# Design review: a nanobody against a Pasteurellaceae TfoX/Sxy family protein

The starting design was a 112-residue nanobody (VHH), modelled against a helical patch of a TfoX/Sxy family protein from Pasteurellaceae. The target sequence may represent a single domain.

Target sequence: MTKTEKETLEIRKILSELIGEVTAKGLFASYGLFHEKIMFGLYQNNVFYLKAEGDLALFLESQGAASYLAKQAPSKLNISSYYRLPRKITSDKSLYKQILEQSLRQIKDQKRAEALAKKNRIKHWQRKIALKSCLTYRLNMNDY

Starting design: EVQLVESGGGLVQAGGSLRLSCVASGITSKINIMAWYRQPPGNERDWVATIFDFITEYADSVKGRFTVSRDNAKNTLYLQMNSLEPEDTATYYCWDIRRRIWGQGTLVTVSS

Predicted complex (target, then binder):
């Protein structure tokens, strides 16, 4: 087994029982955890941190979860999106699975929204080019 | 503007039941995360329960006796309180976690 496979074996086993296959990839100071190519967590020093934003993050904080970067997050930026889950969540398999699934859904929805926004920007730019070309053509026709 | 209005409080004998309601008005988006708190006389507000989507969590002191639920069509949060005890005597508040808005409170008094 690779170093990554050895170091993440136990956490991957636990999470895979809840949500299906979990893989890991080395990052500089940690490991990224993936399900179906979605990075939903970090693993560092035997601690799992779940990606969460918005209402999910507010819920986790209300239940005692700690942000991965809470003490070091810049005041001007959004708080880190990675949270250590409290034992009352991780000790309840049904709740743990539900929280993991909420995180995965949130990430998938964010990726879909980003892809749509990019597509709309490309269409807008394409329409601007077409209009500019049309105006140039009209001006050339009128030179005569 | 968002407003929260609690109702359903009153005087009840120990062992009895009450259902509290929290009606939200001025909401333009779904209420997804809400909580119940209570403030016993002369004490600080204590967390009672939280609902996020369909997930509910309860303080240990009320587990098995209290149930939080939600009717999204009416923008209403409920707290069903069963097997009430004198120590449940408090003013109960609903709390919109995202918007940081409290309701006015509804008083529950449990007599022995």
């Amino acid at each position: 087994m690779t170093k990554t496979e050895k170091e993440t074996l136990e956490i991957r086993k636990i999470l895979s029982e809840l949500i299906g296959e979990v893989t890991a990839k080395g990052l500089f100071a940690s490991y990224g955890l993936f399900h179906e190519k979605i990075m939903f967590g970090l693993y560092q020093n035997n601690v799992f941190y779940l990606k969460a934003e918005g209402d999910l993050a507010l819920f986790l904080e209300s239940q005692g979860a700690a942000s991965y970067l809470a003490k070091q997050a810049p005041s001007k930026l959004n708080i880190s999106s990675y949270y250590r889950l409290p034992r009352k969540i991780t000790s309840d398999k049904s709740l743990y699975k539900q929280i993991l699934e909420q995180s995965l859904r949130q990430i998938k929805d964010q990726k879909r929204a980003e892809a749509l926004a990019k597509k709309n920007r490309i269409k807008h730019w394409q329409r601007k080019i077409a209009l500019k070309s049309c105006l140039t053509y009209r001006l050339n026709m009128n030179d005569y | 503007e968002v407003q929260l209005v609690e109702s359903g409080g009153g005087l009840v004998q120990a062992g009895g039941s009450l259902r509290l309601s929290c009606v939200a008005s001025g909401i333009t988006s779904k209420i997804n995360i809400m909580a119940w708190y209570r403030q016993p006389p002369g004490n600080e507000r204590d967390w009672v329960a939280t609902i996020f989507d369909f997930i509910t969590e309860y303080a240990d002191s009320v587990k098995g006796r209290f149930t939080v639920s939600r009717d999204n069509a009416k923008n209403t949060l409920y707290l069903q309180m069963n097997s009430l005890e004198p120590e449940d005597t408090a003013t109960y508040y609903c709390w919109d976690i995202r918007r940081r808005i409290w309701g006015q409170g509804t008083l529950v008094t449990v007599s022995s």

All structures and effects on binding described here came from computation, and none was measured. Residues are numbered sequentially along each chain, not by an antibody scheme.

The nanobody gathered Ile33 from CDR1 and Thr50, Phe52, Ile55 and Glu57 from CDR2 around target Phe59. On one side, Arg98 of CDR3 formed a salt bridge with target Asp55 and, along with binder Ile97, lay against target Leu58. On the other, CDR2 reached target Leu95, Gln98 and Gln102. Each variant was built on and compared with the best design so far, called the parent.

## 1. R98N

Binder Arg98, which paired with target Asp55 and rested on target Leu58, was changed to asparagine. The result was a large predicted loss, and the parent was kept. The variant could not be placed reliably on the target. A short, neutral amide cannot form a salt bridge, so losing the charge pair is a plausible cause.

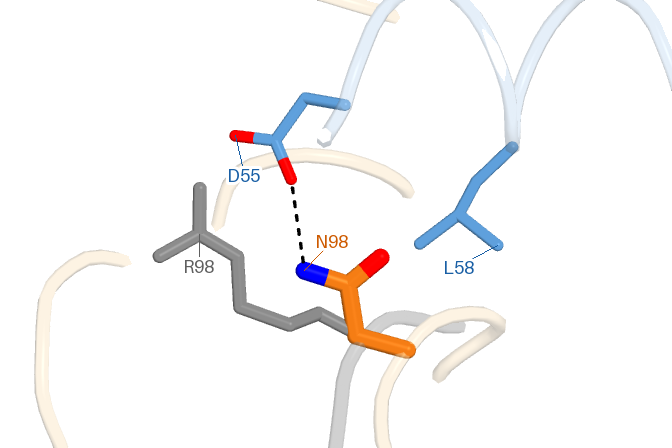
R98N beside target Asp55 and Leu58, with the old side chain in gray, the new one in orange and target residues in blue. Only one of the repeated predictions is pictured each time, with dashes for its possible hydrogen bonds; the discussion ignores those that don't recur across predictions.

## 2. F54L, I97G, R98L

This variant changed binder Phe54, which lay against target Gln98, together with Ile97 and Arg98, the CDR3 residues covering target Leu58. It was computed to be strongly unfavorable and was dropped. No dependable binding geometry emerged. Leucine cannot replace arginine's salt bridge to target Asp55, and glycine removes a side chain while loosening the loop, but the individual costs were not separated.

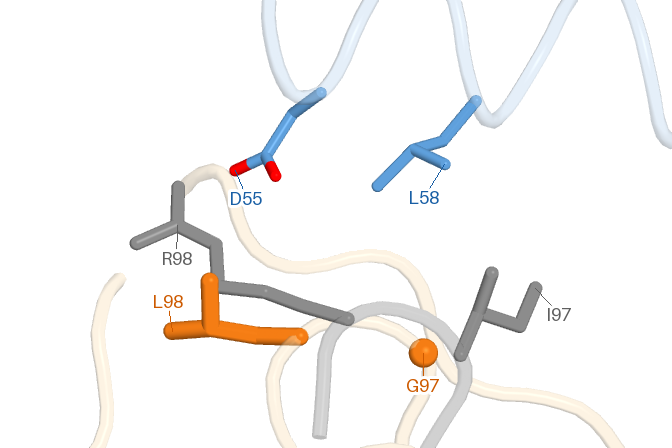
R98L and I97G near target Asp55 and Leu58, with the variant laid onto the parent's pose.

## 3. I33L, I97A, R98I

Binder Ile33, in contact with target Asp55, Leu58 and Phe59, became leucine, while Ile97 and Arg98, both on target Leu58, became alanine and isoleucine. A large predicted loss left the parent in place. The complex was too uncertain for contacts to be read. Like the earlier variants, this one lacked binder Arg98, which suggests the missing salt bridge as a shared cause without clearing the other changes.

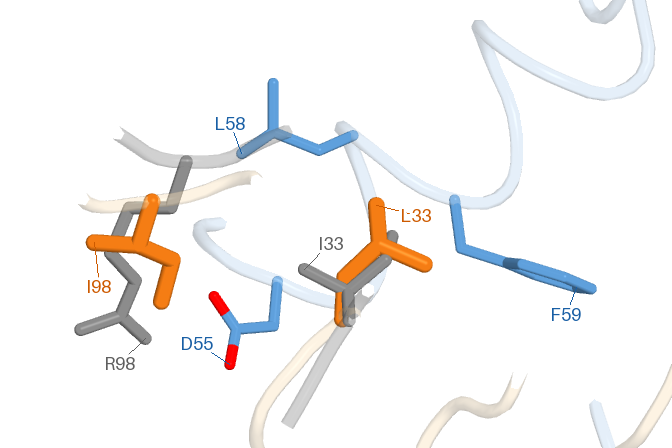
I33L and R98I with target Asp55, Leu58 and Phe59.

## 4. I33L, F52Y, D53L

I33L was combined here with two CDR2 changes. Binder Phe52 had touched target Asp55, Leu56, Phe59 and Gln102, and binder Asp53 had hydrogen-bonded to that same glutamine. The combination gave a predicted gain and became the parent.

Leu33 kept isoleucine's contacts with target Asp55, Leu58 and Phe59. Tyr52 held target Asp55, Leu56 and Phe59 but not Gln102, which Leu53 only grazed. Elsewhere, binder Asn32 lost its hydrogen bond to target Asp55, Glu57 left target Phe59, and Ile97 left target Leu58. These contacts do not explain the gain, and no single change can be credited.

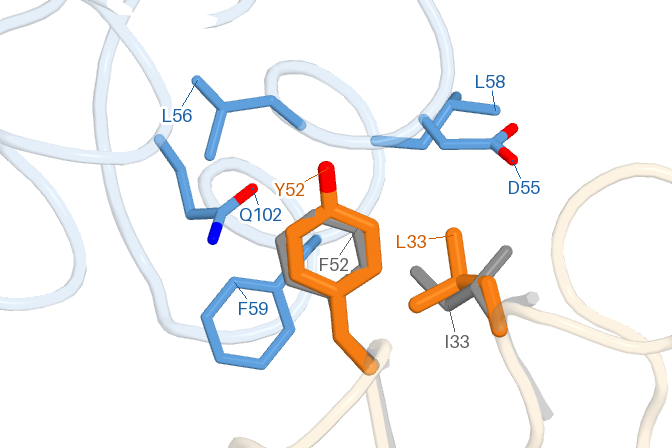
F52Y and I33L among target Asp55, Leu56, Leu58, Phe59 and Gln102.

## 5. E57T

In the new parent, Glu57 of CDR2 leaned only on target Gln63. Changing it to threonine was computed to be favorable, and the change was carried forward. Thr57 hydrogen-bonded to target Gln63 and nestled against that residue, Phe59 and Leu95. Threonine probably suits this partly hydrophobic spot because it offers a hydroxyl to the amide and a methyl group to the nonpolar surface, without bringing a charge close to either.

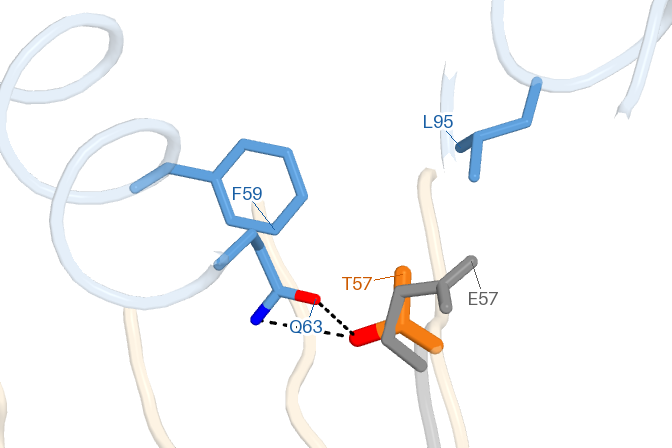
E57T with target Phe59, Gln63 and Leu95.

## 6. T57N

Asparagine replaced binder Thr57, which spanned target Phe59, Gln63 and Leu95. Predicted binding was essentially unchanged, so threonine stayed. Asn57 kept the hydrogen bond to target Gln63 and the contact with Leu95, though not the one with Phe59. A compact, neutral hydrogen-bonding group may therefore matter more here than touching the aromatic ring.

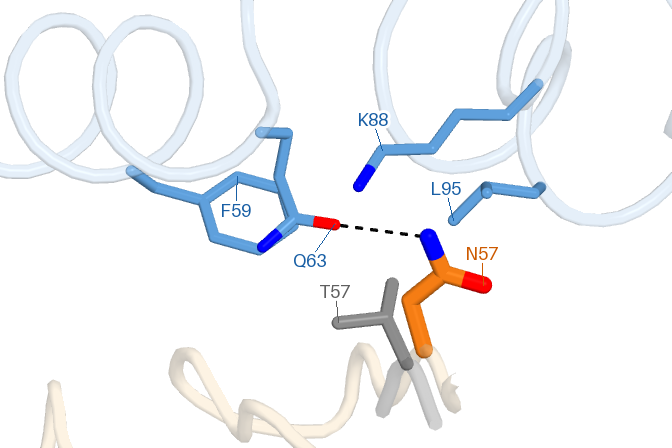
T57N with target Phe59, Gln63, Lys88 and Leu95.

## 7. L33S, F54A, R98N

Three binder side chains were shortened: Leu33, which covered target Asp55, Leu58 and Phe59; Phe54, which by now only brushed target Gln98 and Gln102; and the salt-bridging Arg98. The outcome was a predicted loss, and the variant was set aside.

Ser33 made only faint contact with target Phe59, as did Ala54 with target Gln98. Binder Asn98 stayed on target Leu58 and hydrogen-bonded to Asp55. Binder Ile97 picked up target Ser62, while Thr57 slipped off target Phe59. Thinner hydrophobic cover and the exchange of a salt bridge for a hydrogen bond could both have contributed.

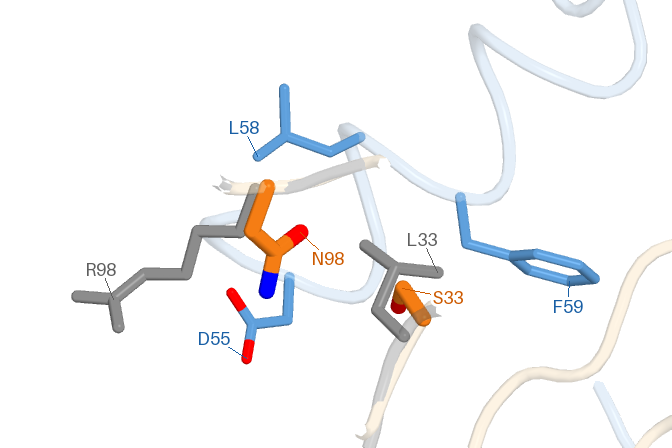
R98N and L33S beside target Asp55, Leu58 and Phe59.

## 8. Y52F, I55K, T57R

Binder Tyr52 reverted to phenylalanine, and positive charges replaced Ile55 and Thr57. All three had touched target Phe59, with Ile55 also reaching target Gln98 and Thr57 bonding to target Gln63. The set was computed to be highly unfavorable and was not kept. It yielded no trustworthy arrangement of the complex. Phenylalanine had been compatible with the starting pose, so suspicion falls mainly on the long, charged side chains beside a hydrophobic patch.

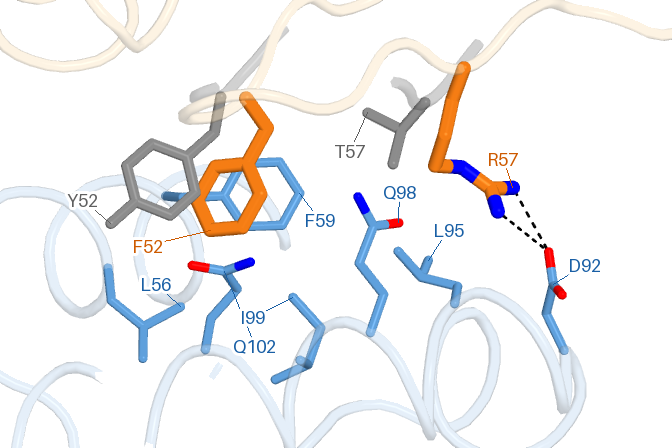
Y52F and T57R with target Leu56, Phe59, Asp92, Leu95, Gln98, Ile99 and Gln102.

## 9. L33V, I55K, T57D

Binder Leu33, Ile55 and Thr57, all bordering target Phe59, became valine, lysine and aspartate. The predicted loss was large, and the parent stood. With the nanobody's position unresolved, the reason can only be inferred: charged groups near target Phe59 would be costly to strip of water. This variant shared I55K with the previous one, but that change was not isolated, and the shorter valine may also have hurt.

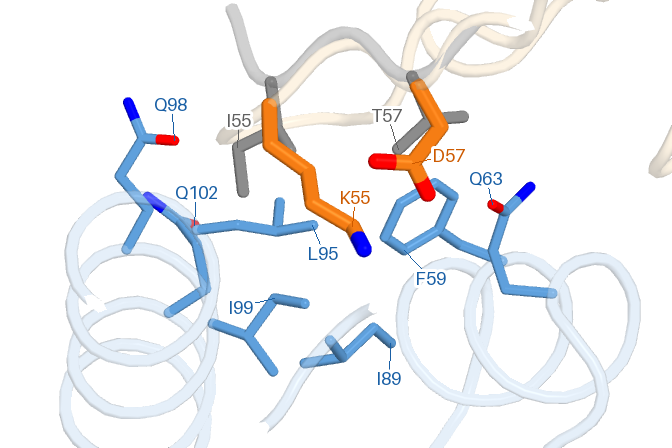
I55K and T57D, with the variant laid onto the parent's pose, near target Phe59, Gln63, Ile89, Leu95, Gln98, Ile99 and Gln102.

## 10. I31L, N32D, T56I

These changes fell on Ile31 and Asn32 in CDR1 and Thr56 in CDR2, none of which touched the target consistently in the parent. Together they were computed to be neutral and were not adopted. The replacements made no lasting contact either, which probably explains why an added charge and an added hydrophobic group were tolerated.

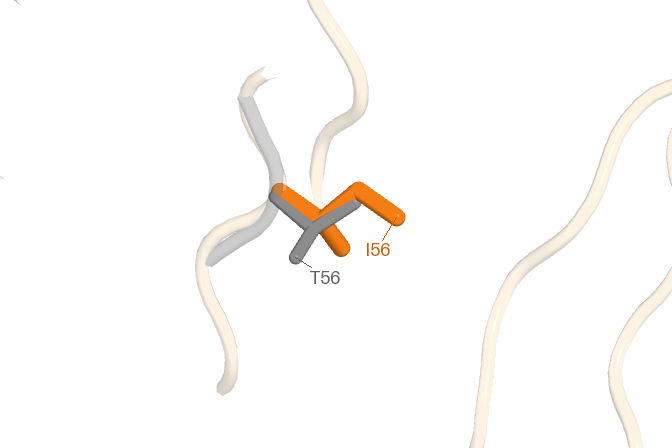
T56I, with no target residue near enough to be drawn.

## 11. L33M, T50F, Y52M

Methionines replaced binder Leu33 and Tyr52, and phenylalanine replaced Thr50. Each original residue had met target Phe59, and Leu33 and Tyr52 also touched target Asp55. A large predicted loss ruled the variant out. No convincing docked structure was obtained. A phenyl ring at binder position 50 may have crowded the interface, and flexible methionines may have fitted less snugly than the residues they replaced.

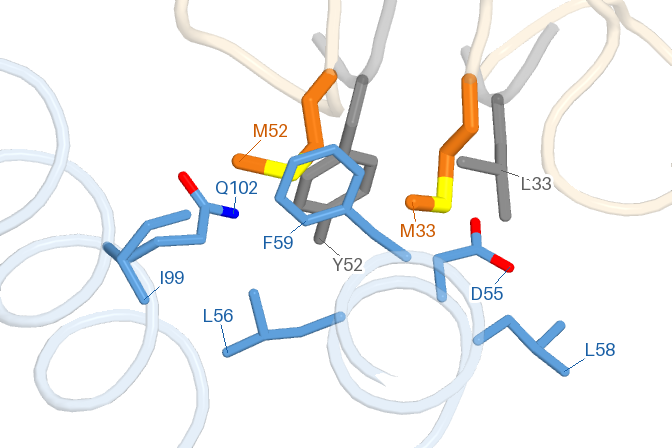
Y52M and L33M with target Asp55, Leu56, Leu58, Phe59, Ile99 and Gln102.

## 12. S29A, I31L, F54E

Binder Ser29 and Ile31, which had no stable target contact, were changed along with Phe54, which skimmed target Gln98 and Gln102. There was no appreciable predicted gain or loss, and the parent remained. Ala29 and Leu31 stayed out of the interface, and Glu54 skimmed the same glutamines. Tolerance of a charge in place of an aromatic ring suggests that binder position 54 lies on a solvent-exposed rim.

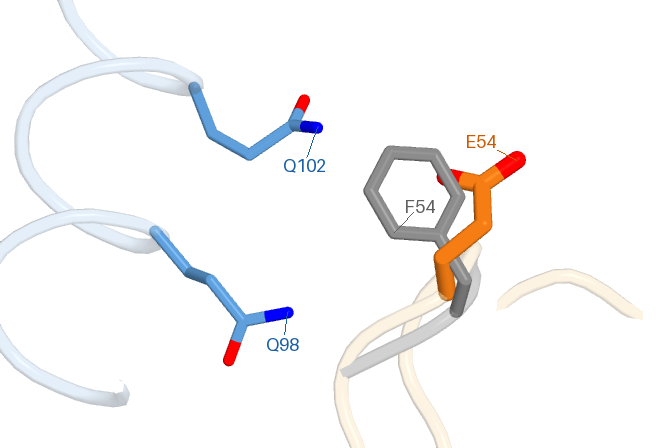
F54E beside target Gln98 and Gln102.

## 13. I55W

Binder Ile55, seated against target Phe59 and Gln98, was enlarged to tryptophan. This was computed to be strongly unfavorable, and isoleucine was retained.

Trp55 nevertheless touched target Phe59, Leu95, Gln98, Ile99 and Gln102 and hydrogen-bonded to that Gln98. Binder Tyr52 gained a hydrogen bond to the backbone of target Leu56, while Thr57 lost target Leu95. The contacts alone do not account for so large a loss. The bulky indole may have disturbed the seating of CDR2, a reminder that broader contact need not mean a better fit.

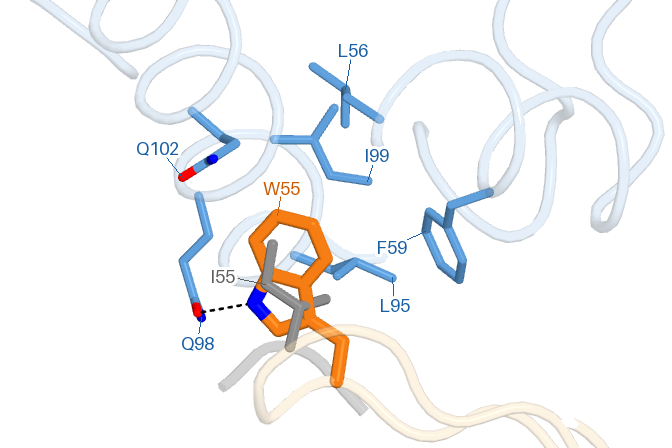
I55W among target Leu56, Phe59, Leu95, Gln98, Ile99 and Gln102.

## 14. F54Y

This change added a hydroxyl to binder Phe54, which lightly touched target Gln98 and Gln102. The prediction stayed level with the parent, which was kept. Tyr54 settled against both glutamines and hydrogen-bonded to target Gln102. At an exposed edge, such a bond probably just replaces one with water and brings little net benefit.

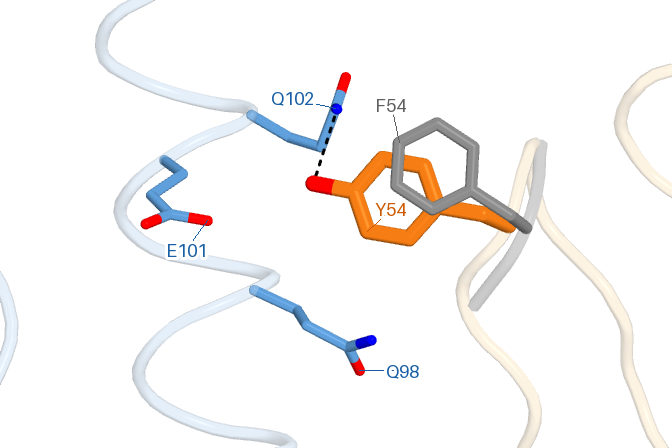
F54Y with target Gln98, Glu101 and Gln102.

## 15. S29A

Ser29 in CDR1, which had no persistent partner on the target, was changed to alanine on its own. The computed effect was negligible, and serine stayed. Ala29 found no partner either, consistent with variant 12 and with a position outside the binding surface.

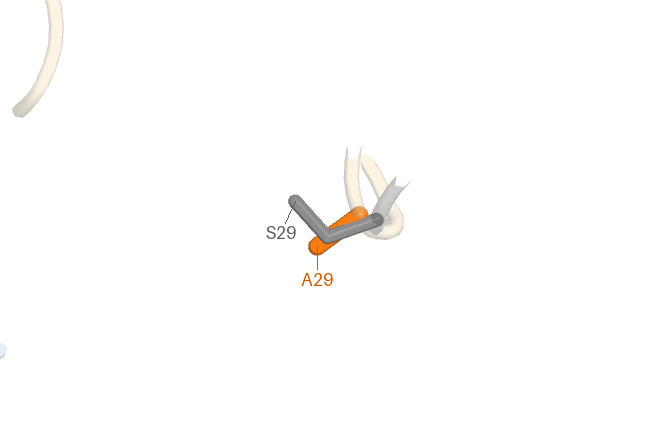
S29A, with no target residue close enough to appear.

## 16. T50D, I55L, R98A

Binder Thr50 and Ile55, both on target Phe59, became aspartate and leucine, while Arg98, the partner of target Asp55 and Leu58, became alanine. The variant showed a large predicted loss and was discarded.

Asp50 remained on target Phe59 and hydrogen-bonded to target Ser62 and Gln63. Binder Leu55 kept target Gln98 but lost Phe59, and Ala98 scarcely reached target Asp55 and Leu58. The new hydrogen bonds apparently could not offset some combination of the missing salt bridge, reduced packing and a charge beside the aromatic ring.

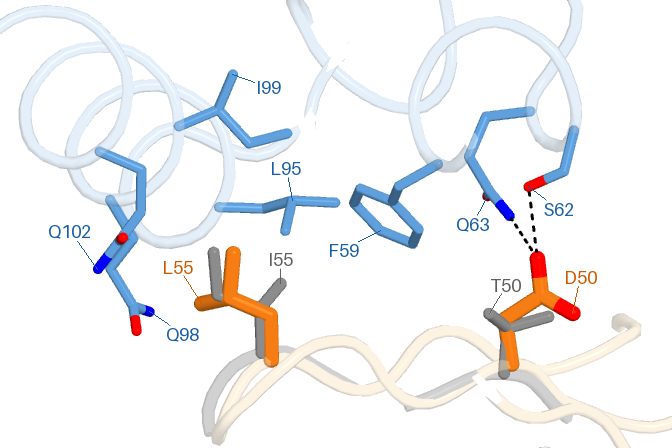
I55L and T50D with target Phe59, Ser62, Gln63, Leu95, Gln98, Ile99 and Gln102.

## The resulting design

The best design was variant 5, carrying I33L, F52Y, D53L and E57T. It showed a large predicted gain over the start, and its interface was modelled with confidence.

Final sequence: EVQLVESGGGLVQAGGSLRLSCVASGITSKINLMAWYRQPPGNERDWVATIYLFITTYADSVKGRFTVSRDNAKNTLYLQMNSLEPEDTATYYCWDIRRRIWGQGTLVTVSS

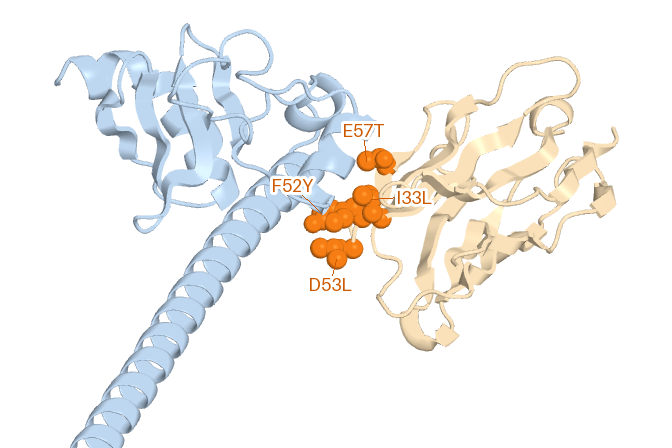
The whole final complex, with the target in pale blue, the binder in pale orange and side chains that differ from the start as orange spheres.

## What this target wants from a binder

The predictions favored a close-fitting, uncharged surface around target Phe59, flanked by polar anchors. On the binder, that meant leucine at 33, a small threonine at 50, an aromatic tyrosine at 52 and isoleucine at 55, although positions 33, 50 and 52 were only changed in combinations. One anchor was binder Arg98, pairing with target Asp55 while covering Leu58. The other was a compact, neutral residue at binder position 57, threonine or asparagine, hydrogen-bonding to target Gln63.

Binder positions 29, 31, 32, 54 and 56 tolerated the substitutions in the neutral variants but offered no predicted gain. The predictions argued against removing binder Arg98 or enlarging Ile55 to tryptophan and, less directly, against bulk at 50 or charges at 50, 55 and 57. They favored preserving the fit around target Phe59 and the salt bridge over collecting extra hydrogen bonds.